Tuning a minibinder against a YD repeat-containing protein

The site on this YD repeat-containing protein from Caenispirillum bisanense poses a problem of mixed chemistry. A loop presents aromatic and aliphatic side chains, open backbone and an arginine, while the neighboring strands mix hydrophobic residues with charged ones. A binder has to cover the greasy parts without leaving the polar groups stranded.

Target sequence: MSDTAPPAPVSIAVPAGGCIRHFVTYSGIRLPLKLVTPLEDDQLDNRNTFFRGTFDALDRLVACEKLVYGTVELTHRYAYHGDGTILARAEVTGPDGEIKVIAFDETGAPAAG

Starting binder: DLRRELRKLSPAQRKRAFQQIFDFRDRFRALRKAGASIDELEKLYNQAEAEMEAEGFNFLVFISGLGLLPAEDYYFQ

Modelled complex:
């Protein structure tokens, strides 16, 4: 734990003008996850579990990864209606690599399925 | 972190905090299995958080430290 090991390779492209931020956890149960308690890069070395958020130029969360002992255990990818904050689509990848896709209409309700 | 949070608490407080967290876990899982709506589950989450915070227990530190964050499991049922 004393050396600065990089986190697992990022497979998610950062949108132009976007950024990556790190967090201790998330709150609530709704999507997109509300990542909370920001971490600086030098705080990652002494943690076995944390969250990595990828944000677009509009400061919207477009991807969320849970890292456990340097391995990505869970991935969410988010797309939004237009330039707003209403989700259009969420891709949720579970521990088995199974992907569930959830679609939302322009009011934020699950689209008919 | 959970370790730091526990150091602030007496043994009796620790027992009550763990009882509340595991009660939340069990109730959340039961409601989800019964097909409860996201609104119902959110109400339970908010109630559990408020009850723990009222006793001075940091709900997020407990559920995070114990691996009980609920959204990860909800969307894979």
């Amino acid at each position: 734990m004393s050396d600065t090991a990089p986190p697992a390779p990022v497979s998610i492209a950062v949108p132009a003008g976007g950024c990556i931020r790190h967090f201790v956890t998330y709150s609530g149960i709704r999507l997109p996850l509300k990542l909370v308690t920001p971490l600086e890069d030098d705080q990652l070395d002494n943690r076995n579990t944390f969250f990595r958020g990828t944000f677009d130029a509009l400061d919207r969360l477009v991807a969320c990864e849970k890292l456990v002992y340097g391995t990505v255990e869970l991935t969410h990818r988010y797309a939004y209606h237009g330039d707003g904050t209403i989700l259009a689509r969420a891709e949720v990848t579970g521990p088995d690599g199974e992907i569930k896709v959830i679609a939302f209409d322009e009011t934020g309700a699950p689209a008919a399925g | 972190d959970l370790r730091r949070e526990l150091r602030k608490l007496s043994p009796a407080q620790r027992k009550r905090a763990f009882q509340q967290i595991f009660d939340f876990r069990d109730r959340f899982r039961a409601l989800r299995k019964a097909g409860a709506s996201i609104d119902e589950l959110e109400k339970l989450y908010n109630q559990a958080e408020a009850e723990m915070e009222a006793e001075g227990f940091n709900f997020l530190v407990f559920i995070s430290g114990l691996g009980l964050l609920p959204a990860e499991d909800y969307y894979f049922q």

All structures and changes in binding described here were predicted, not measured. Each trial was compared with the parent, the best design up to that point, and every change was made in the binder.

Trial 1. E42D made no appreciable difference to predicted binding, and the parent stayed. In helix 3, the shorter aspartate still lay against target I29 and R30 and formed the salt bridge with R30. Binder I38 lost touch with R30, but either acid apparently served here.

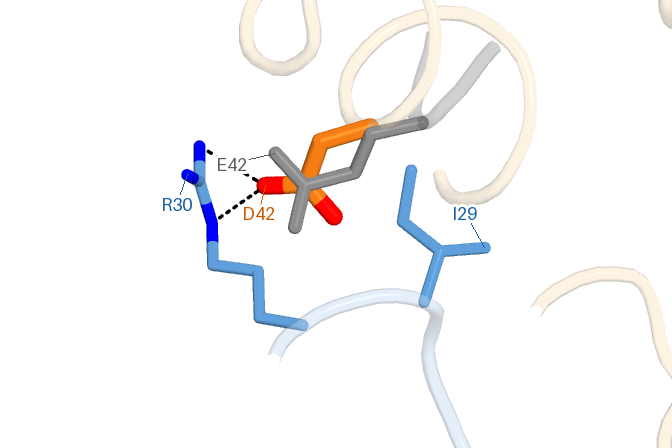
E42D beside target I29 and R30, with the old side chain gray, the new one orange and target residues blue. Throughout, dashed lines are the polar contacts of just the one model drawn; the discussion ignores those that don't recur across predictions.

Trial 2. E42W+A71M+E72Y+F76K was computed to be strongly unfavorable and was dropped. No reliable pose emerged. The changes removed the acids paired with target R30 and K66, enlarged an alanine resting on target Y26 and I29, and put a charge where binder F76 had covered target V92. Any of these could have contributed.

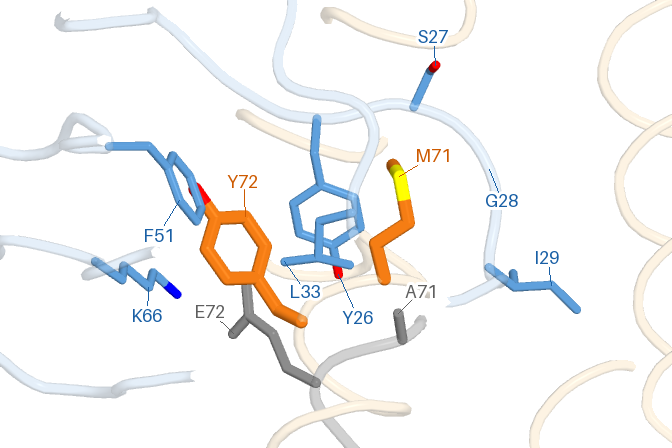
E72Y and A71M laid onto the parent's pose, near target Y26, I29 and K66.

Trial 3. With L60F+A71G+Y75K, the modelled interface deteriorated, so the parent remained. Binder F60 touched more of the target, but G71 kept only its backbone hydrogen bond to target Y26. Binder K75 gave up the tyrosine's hydrogen bonds and its packing on target L31 and I102. The losses in helix 5 plausibly outweighed the gain.

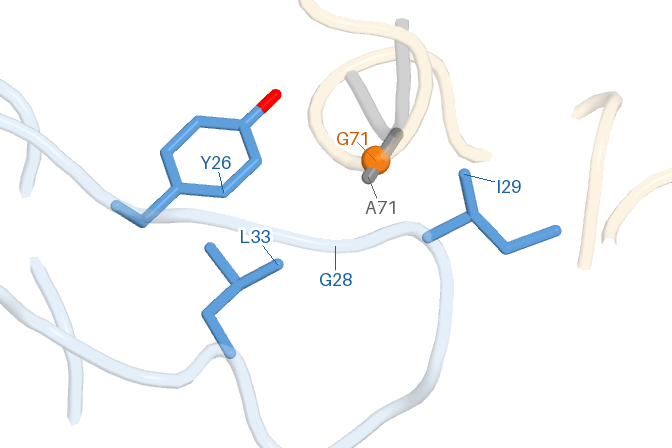
A71G near target Y26, G28 and I29.

Trial 4. D39Q+E72Y+Y75W+F76L was predicted to bind about as well as the parent and was not adopted. The salt bridges from binder positions 39 and 72 disappeared. Binder Y72 settled on target L74, V92 and P95, while W75 kept the hydrogen bonds and reached target F104 and P110. Added hydrophobic contact may have offset the lost ion pairs.

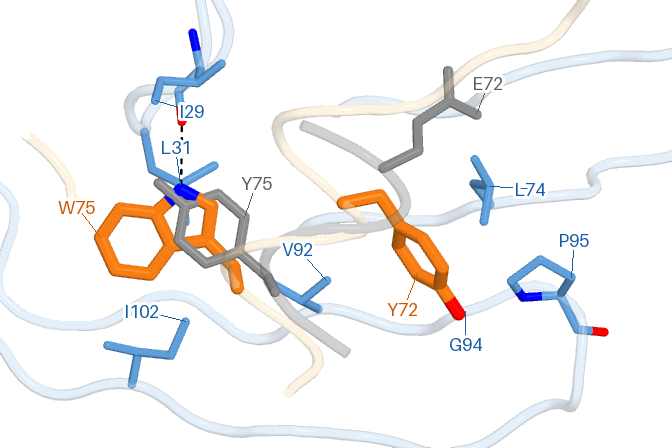
Y75W and E72Y among target L31, L74, V92, P95 and I102.

Trial 5. E72R was computed to be roughly neutral, leaving the parent in place. This helix 5 residue lost its salt bridge with target K66 and its backbone hydrogen bond to Y26, and rested on target P95 instead. Tolerance of a charge reversal suggested that the ion pair contributed little in this parent.

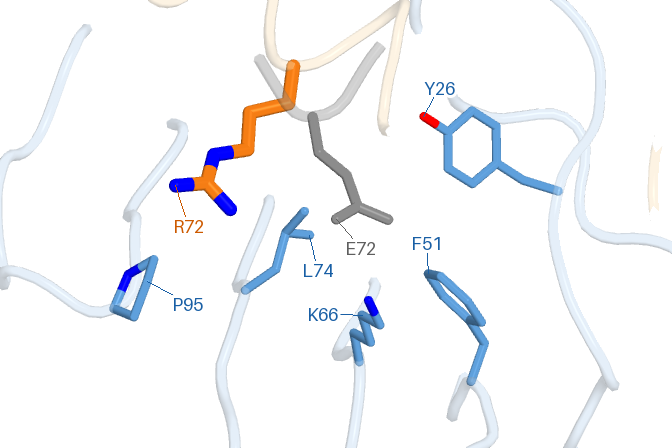
E72R with target Y26, K66 and P95.

Trial 6. L69Y improved the modelled interface and became the parent. In the loop before helix 5, leucine had touched target Y26 and F51. Tyrosine kept both, reached target K66 and added a backbone hydrogen bond to Y26, with which binder E72 also gained a hydrogen bond. The broad ring probably suited these aromatic neighbors, outweighing a lost hydrogen bond between binder S64 and target T25.

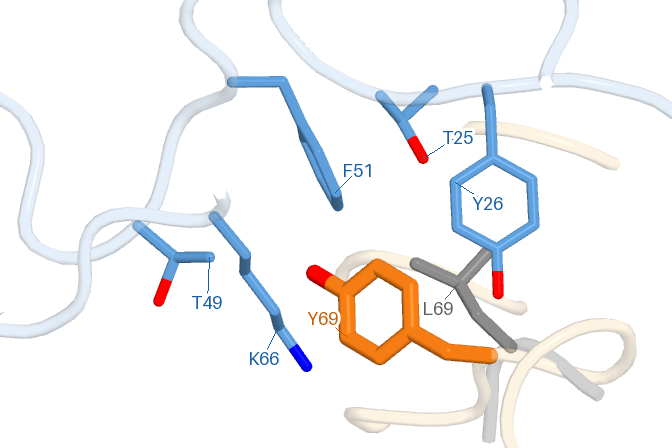
L69Y beside target Y26, F51 and K66.

Trial 7. E72D left predicted binding essentially unchanged and was not retained. Aspartate preserved the hydrogen bonds to target Y26 and the salt bridge with K66, but no longer packed against target K66 or L74. That packing seemed dispensable.

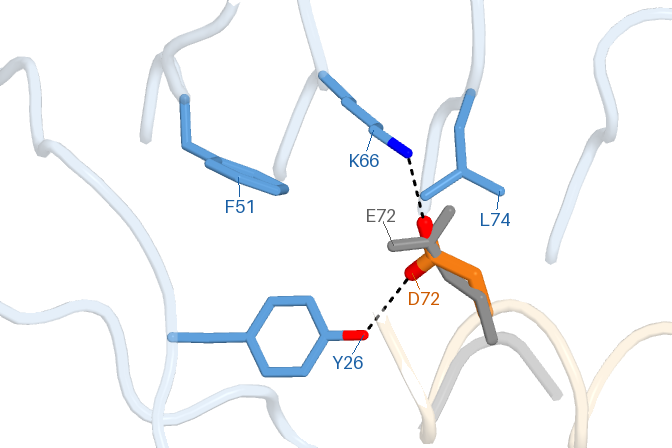
E72D near target Y26, K66 and L74.

Trial 8. E42D+E49K+D73I was predicted to bind better, and all three changes were carried forward. Binder D42 made the same contacts as the glutamate, and positions 49 and 73 had no persistent target contact before or after. E42D alone had been neutral earlier, which hinted at an indirect effect of the others, but the contacts did not explain the gain.

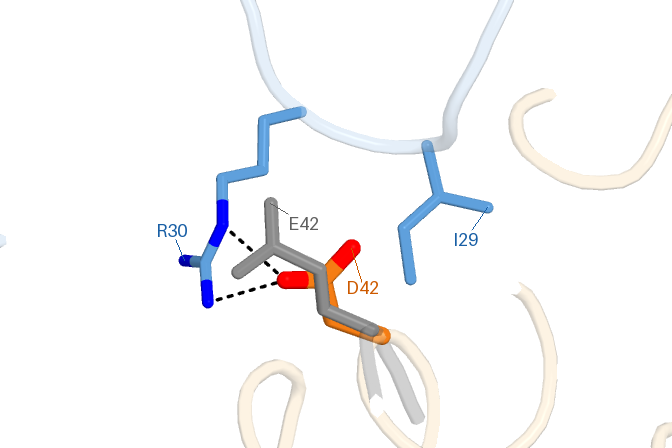
E42D next to target I29 and R30.

Trial 9. Under F18Y+R25K+V61D+Y69D, the modelled interface deteriorated sharply, and the variant was discarded. The binder shifted, and D69 made none of the tyrosine's contacts with target Y26, F51 and K66. Binder D61 gained a salt bridge with K66, while positions 18 and 25 stayed out of the interface. Losing the ring was a likely cause, though not an isolated one.

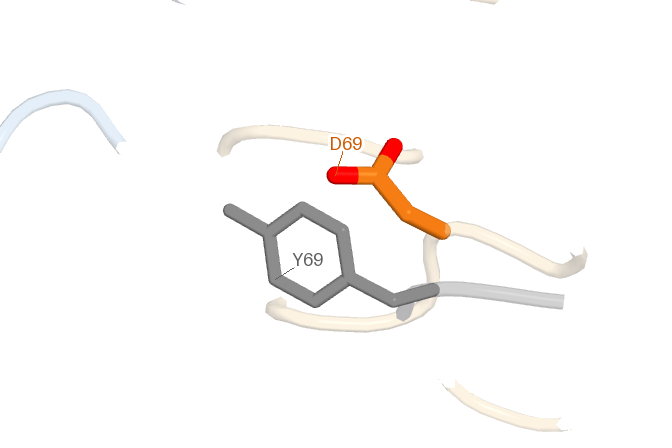
Y69D, with the old binder laid onto the new pose and no target residue close enough to draw.

Trial 10. Y69E+P70L+A71L+F76L was predicted to bind far worse and was set aside. Binder E69 paired with target K66 but left Y26 and F51. Binder L71 moved toward target L31 and L33, and both it and E72 lost their hydrogen bonds to Y26. New contacts elsewhere apparently could not replace the hold on that tyrosine.

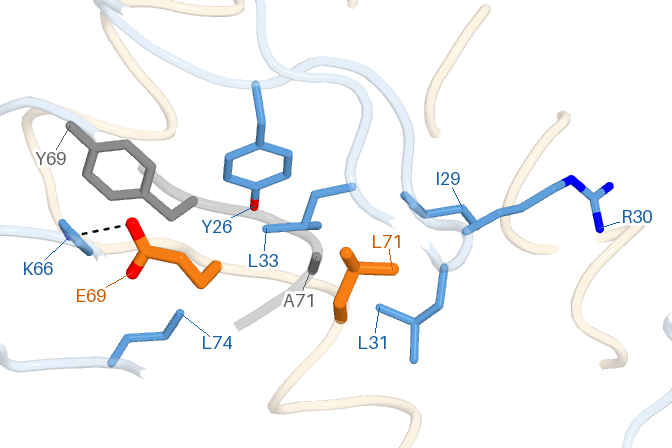
A71L and Y69E among target Y26, L31, L33 and K66.

Trial 11. F28A+L41V+Y45H+A71V was computed to be highly unfavorable, so the parent stood. The pose shifted, binder A28 no longer reached target I29, and H45 lacked the tyrosine's hydrogen bond to the backbone of target G28. Binder V71 moved to target L31 and V92, and positions 69, 71 and 72 all lost backbone hydrogen bonds to Y26. No single change could be blamed.

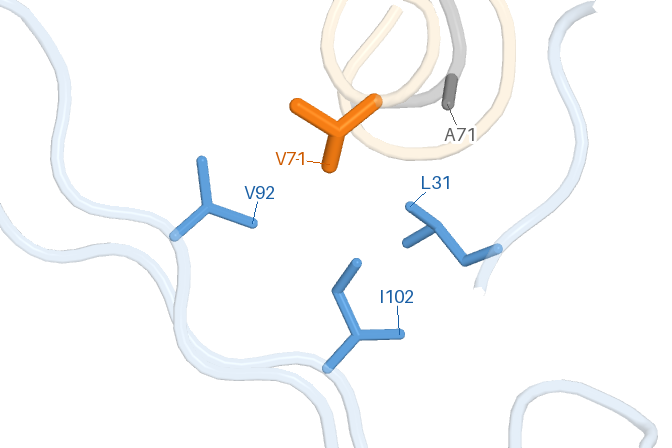
A71V near target L31, V92 and I102, with the old binder laid onto the new pose.

Trial 12. For D42R+P70E+A71V, predicted binding was much worse, and nothing was kept. The complex could not be modelled with confidence. Arginine replaced an acid facing target R30, inviting repulsion, and the start of helix 5 gained a charge and a branched side chain beside target Y26 and I29.

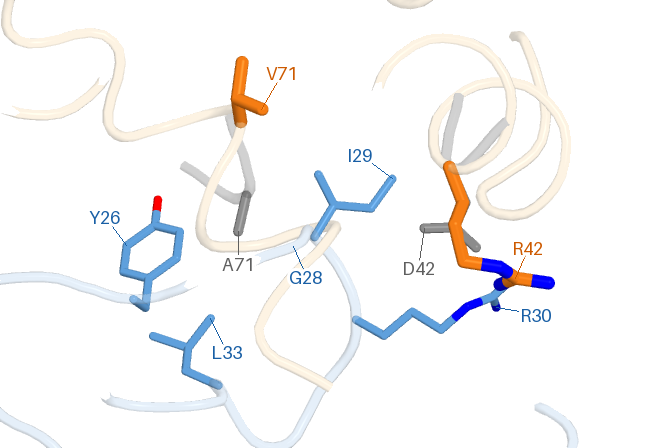
A71V and D42R laid onto the parent's pose, near target Y26, I29 and R30.

Trial 13. P11K had no clear effect on the modelled interface and was not taken up. Neither residue at this helix 2 position made lasting contact with the target, consistent with the neutral result.

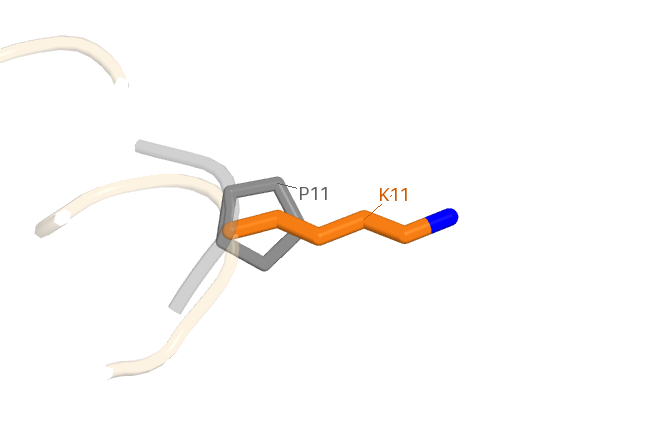
P11K, with no target residue close enough to draw.

Trial 14. I38D+D39E+A71L+E72Y was computed to be very unfavorable and was rejected. No dependable pose was found. Binder I38 had supplied a hydrophobic surface for target I29 and R30, which aspartate would imitate poorly. The changes also added bulk at position 71 and removed the acid paired with target K66, so the cause remained uncertain.

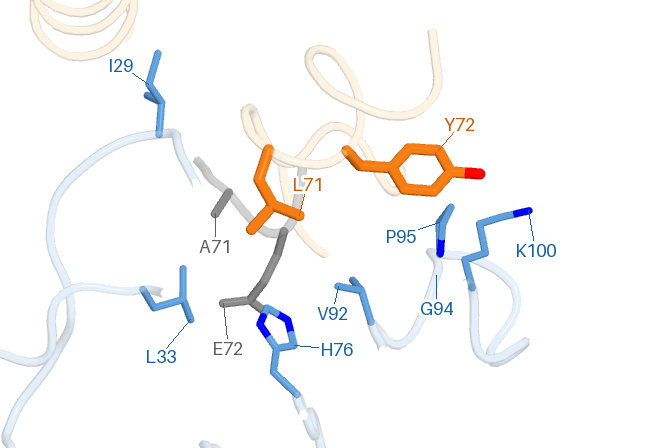
A71L and E72Y near target I29, L33, V92 and P95.

Trial 15. F28W+I38V+V61S+E72D was computed to be favorable and became the parent. Binder W28 still covered target I29, V38 only grazed it, and S61 stayed off the target. Binder D72 kept the K66 salt bridge but lost its hydrogen bonds to Y26 and approached the like-charged target E73. Meanwhile, binder Y69 gained target T49, P70 settled on Y26, and Y75 left target L31 and I102. Helix 5 appeared to have reseated, though this trial could not show which change mattered.

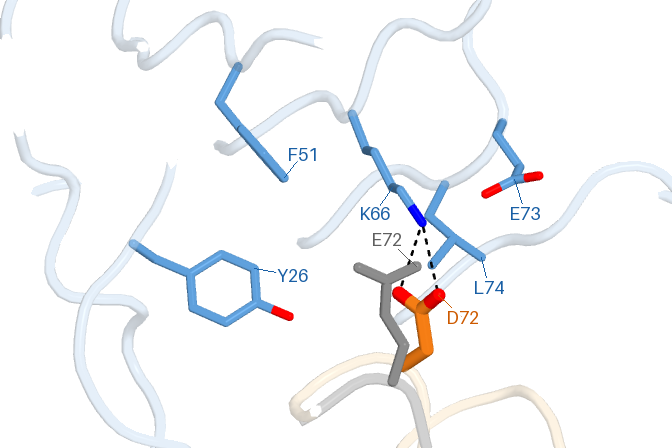
E72D among target Y26, K66, E73 and L74.

Trial 16. D72E was predicted to bind far worse, so aspartate stayed. Glutamate regained the backbone hydrogen bond to target Y26, and binder Y75 returned to target L31 and I102. However, binder Y74 lost a hydrogen bond to the backbone of target I29, Y69 left T49, and P70 left Y26. The shorter acid probably supported the new seating. Since the two acids had been equivalent in trial 7, the preference seemed to depend on the changes adopted since then.

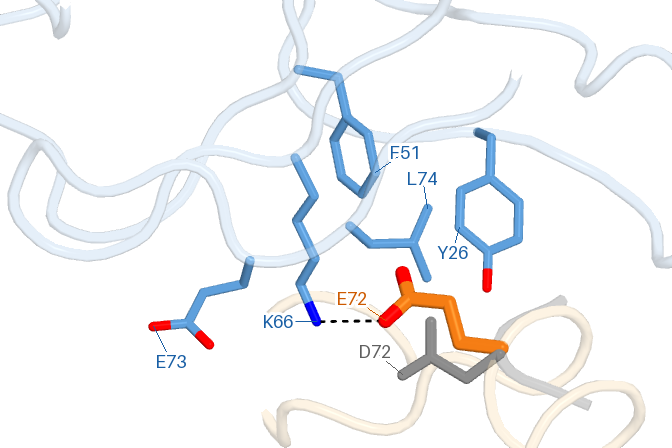
D72E among target Y26, K66, E73 and L74.

Trial 17. With D39P+Y45F+A71T, the modelled interface deteriorated severely, and the parent was kept. Binder P39 could not form the salt bridge with target R30. Binder F45 retained its packing but lacked the hydroxyl for bonding to the backbone of target G28. Binder T71 and Y69 both lost their backbone hydrogen bonds to target Y26. These polar losses may have acted together.

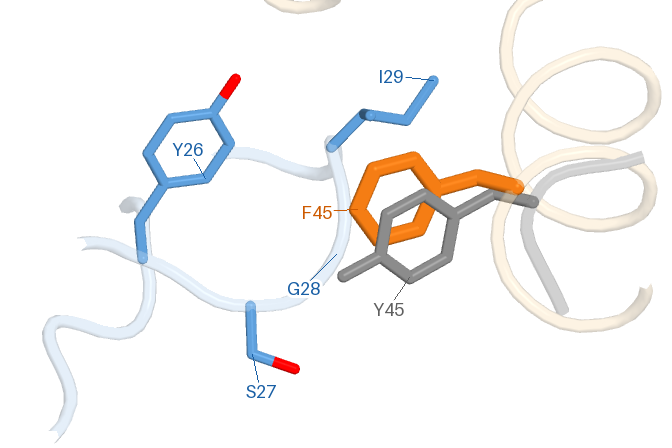
Y45F beside target Y26, S27, G28 and I29.

The best design came from trial 15. It carried F28W+I38V+E42D+E49K+V61S+L69Y+E72D+D73I and was predicted to bind far better than the starting binder, with a confidently modelled interface.

Final binder: DLRRELRKLSPAQRKRAFQQIFDFRDRWRALRKAGASVDELDKLYNQAKAEMEAEGFNFLSFISGLGLYPADIYYFQ

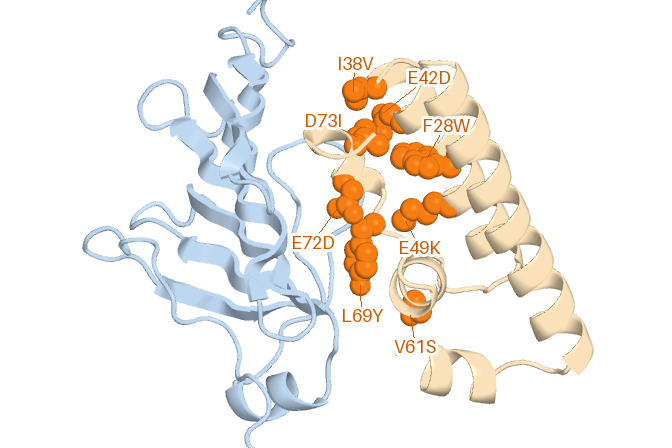
The final complex, with the target pale blue, the binder pale orange and side chains that differ from the start as orange spheres.

The predictions favored a binder that held the target loop from Y26 to R30 through both packing and hydrogen bonds. The clearest preferences were tyrosine at binder position 69, against target Y26 and F51, and, in the final context, aspartate at 72, facing target K66. The best design also placed an aromatic ring at 28 on target I29, acids at 39 and 42 beside target R30, and a tyrosine at 45 bonded to the backbone of target G28. Binder Y74 covered target L31 and I102, while Y75 and F76 spread over the surface around target L74 and P95.

The predictions also favored keeping alanine at binder position 71, close against target Y26. Every variant that replaced it fared worse, although each carried other changes too. With the same caveat, they argued against an acid at 69 and against losing both the acid at 42 and the small residue at 71. Extra contacts or a new salt bridge did not by themselves mean better predicted binding, and a change that was neutral in one parent could matter greatly in another.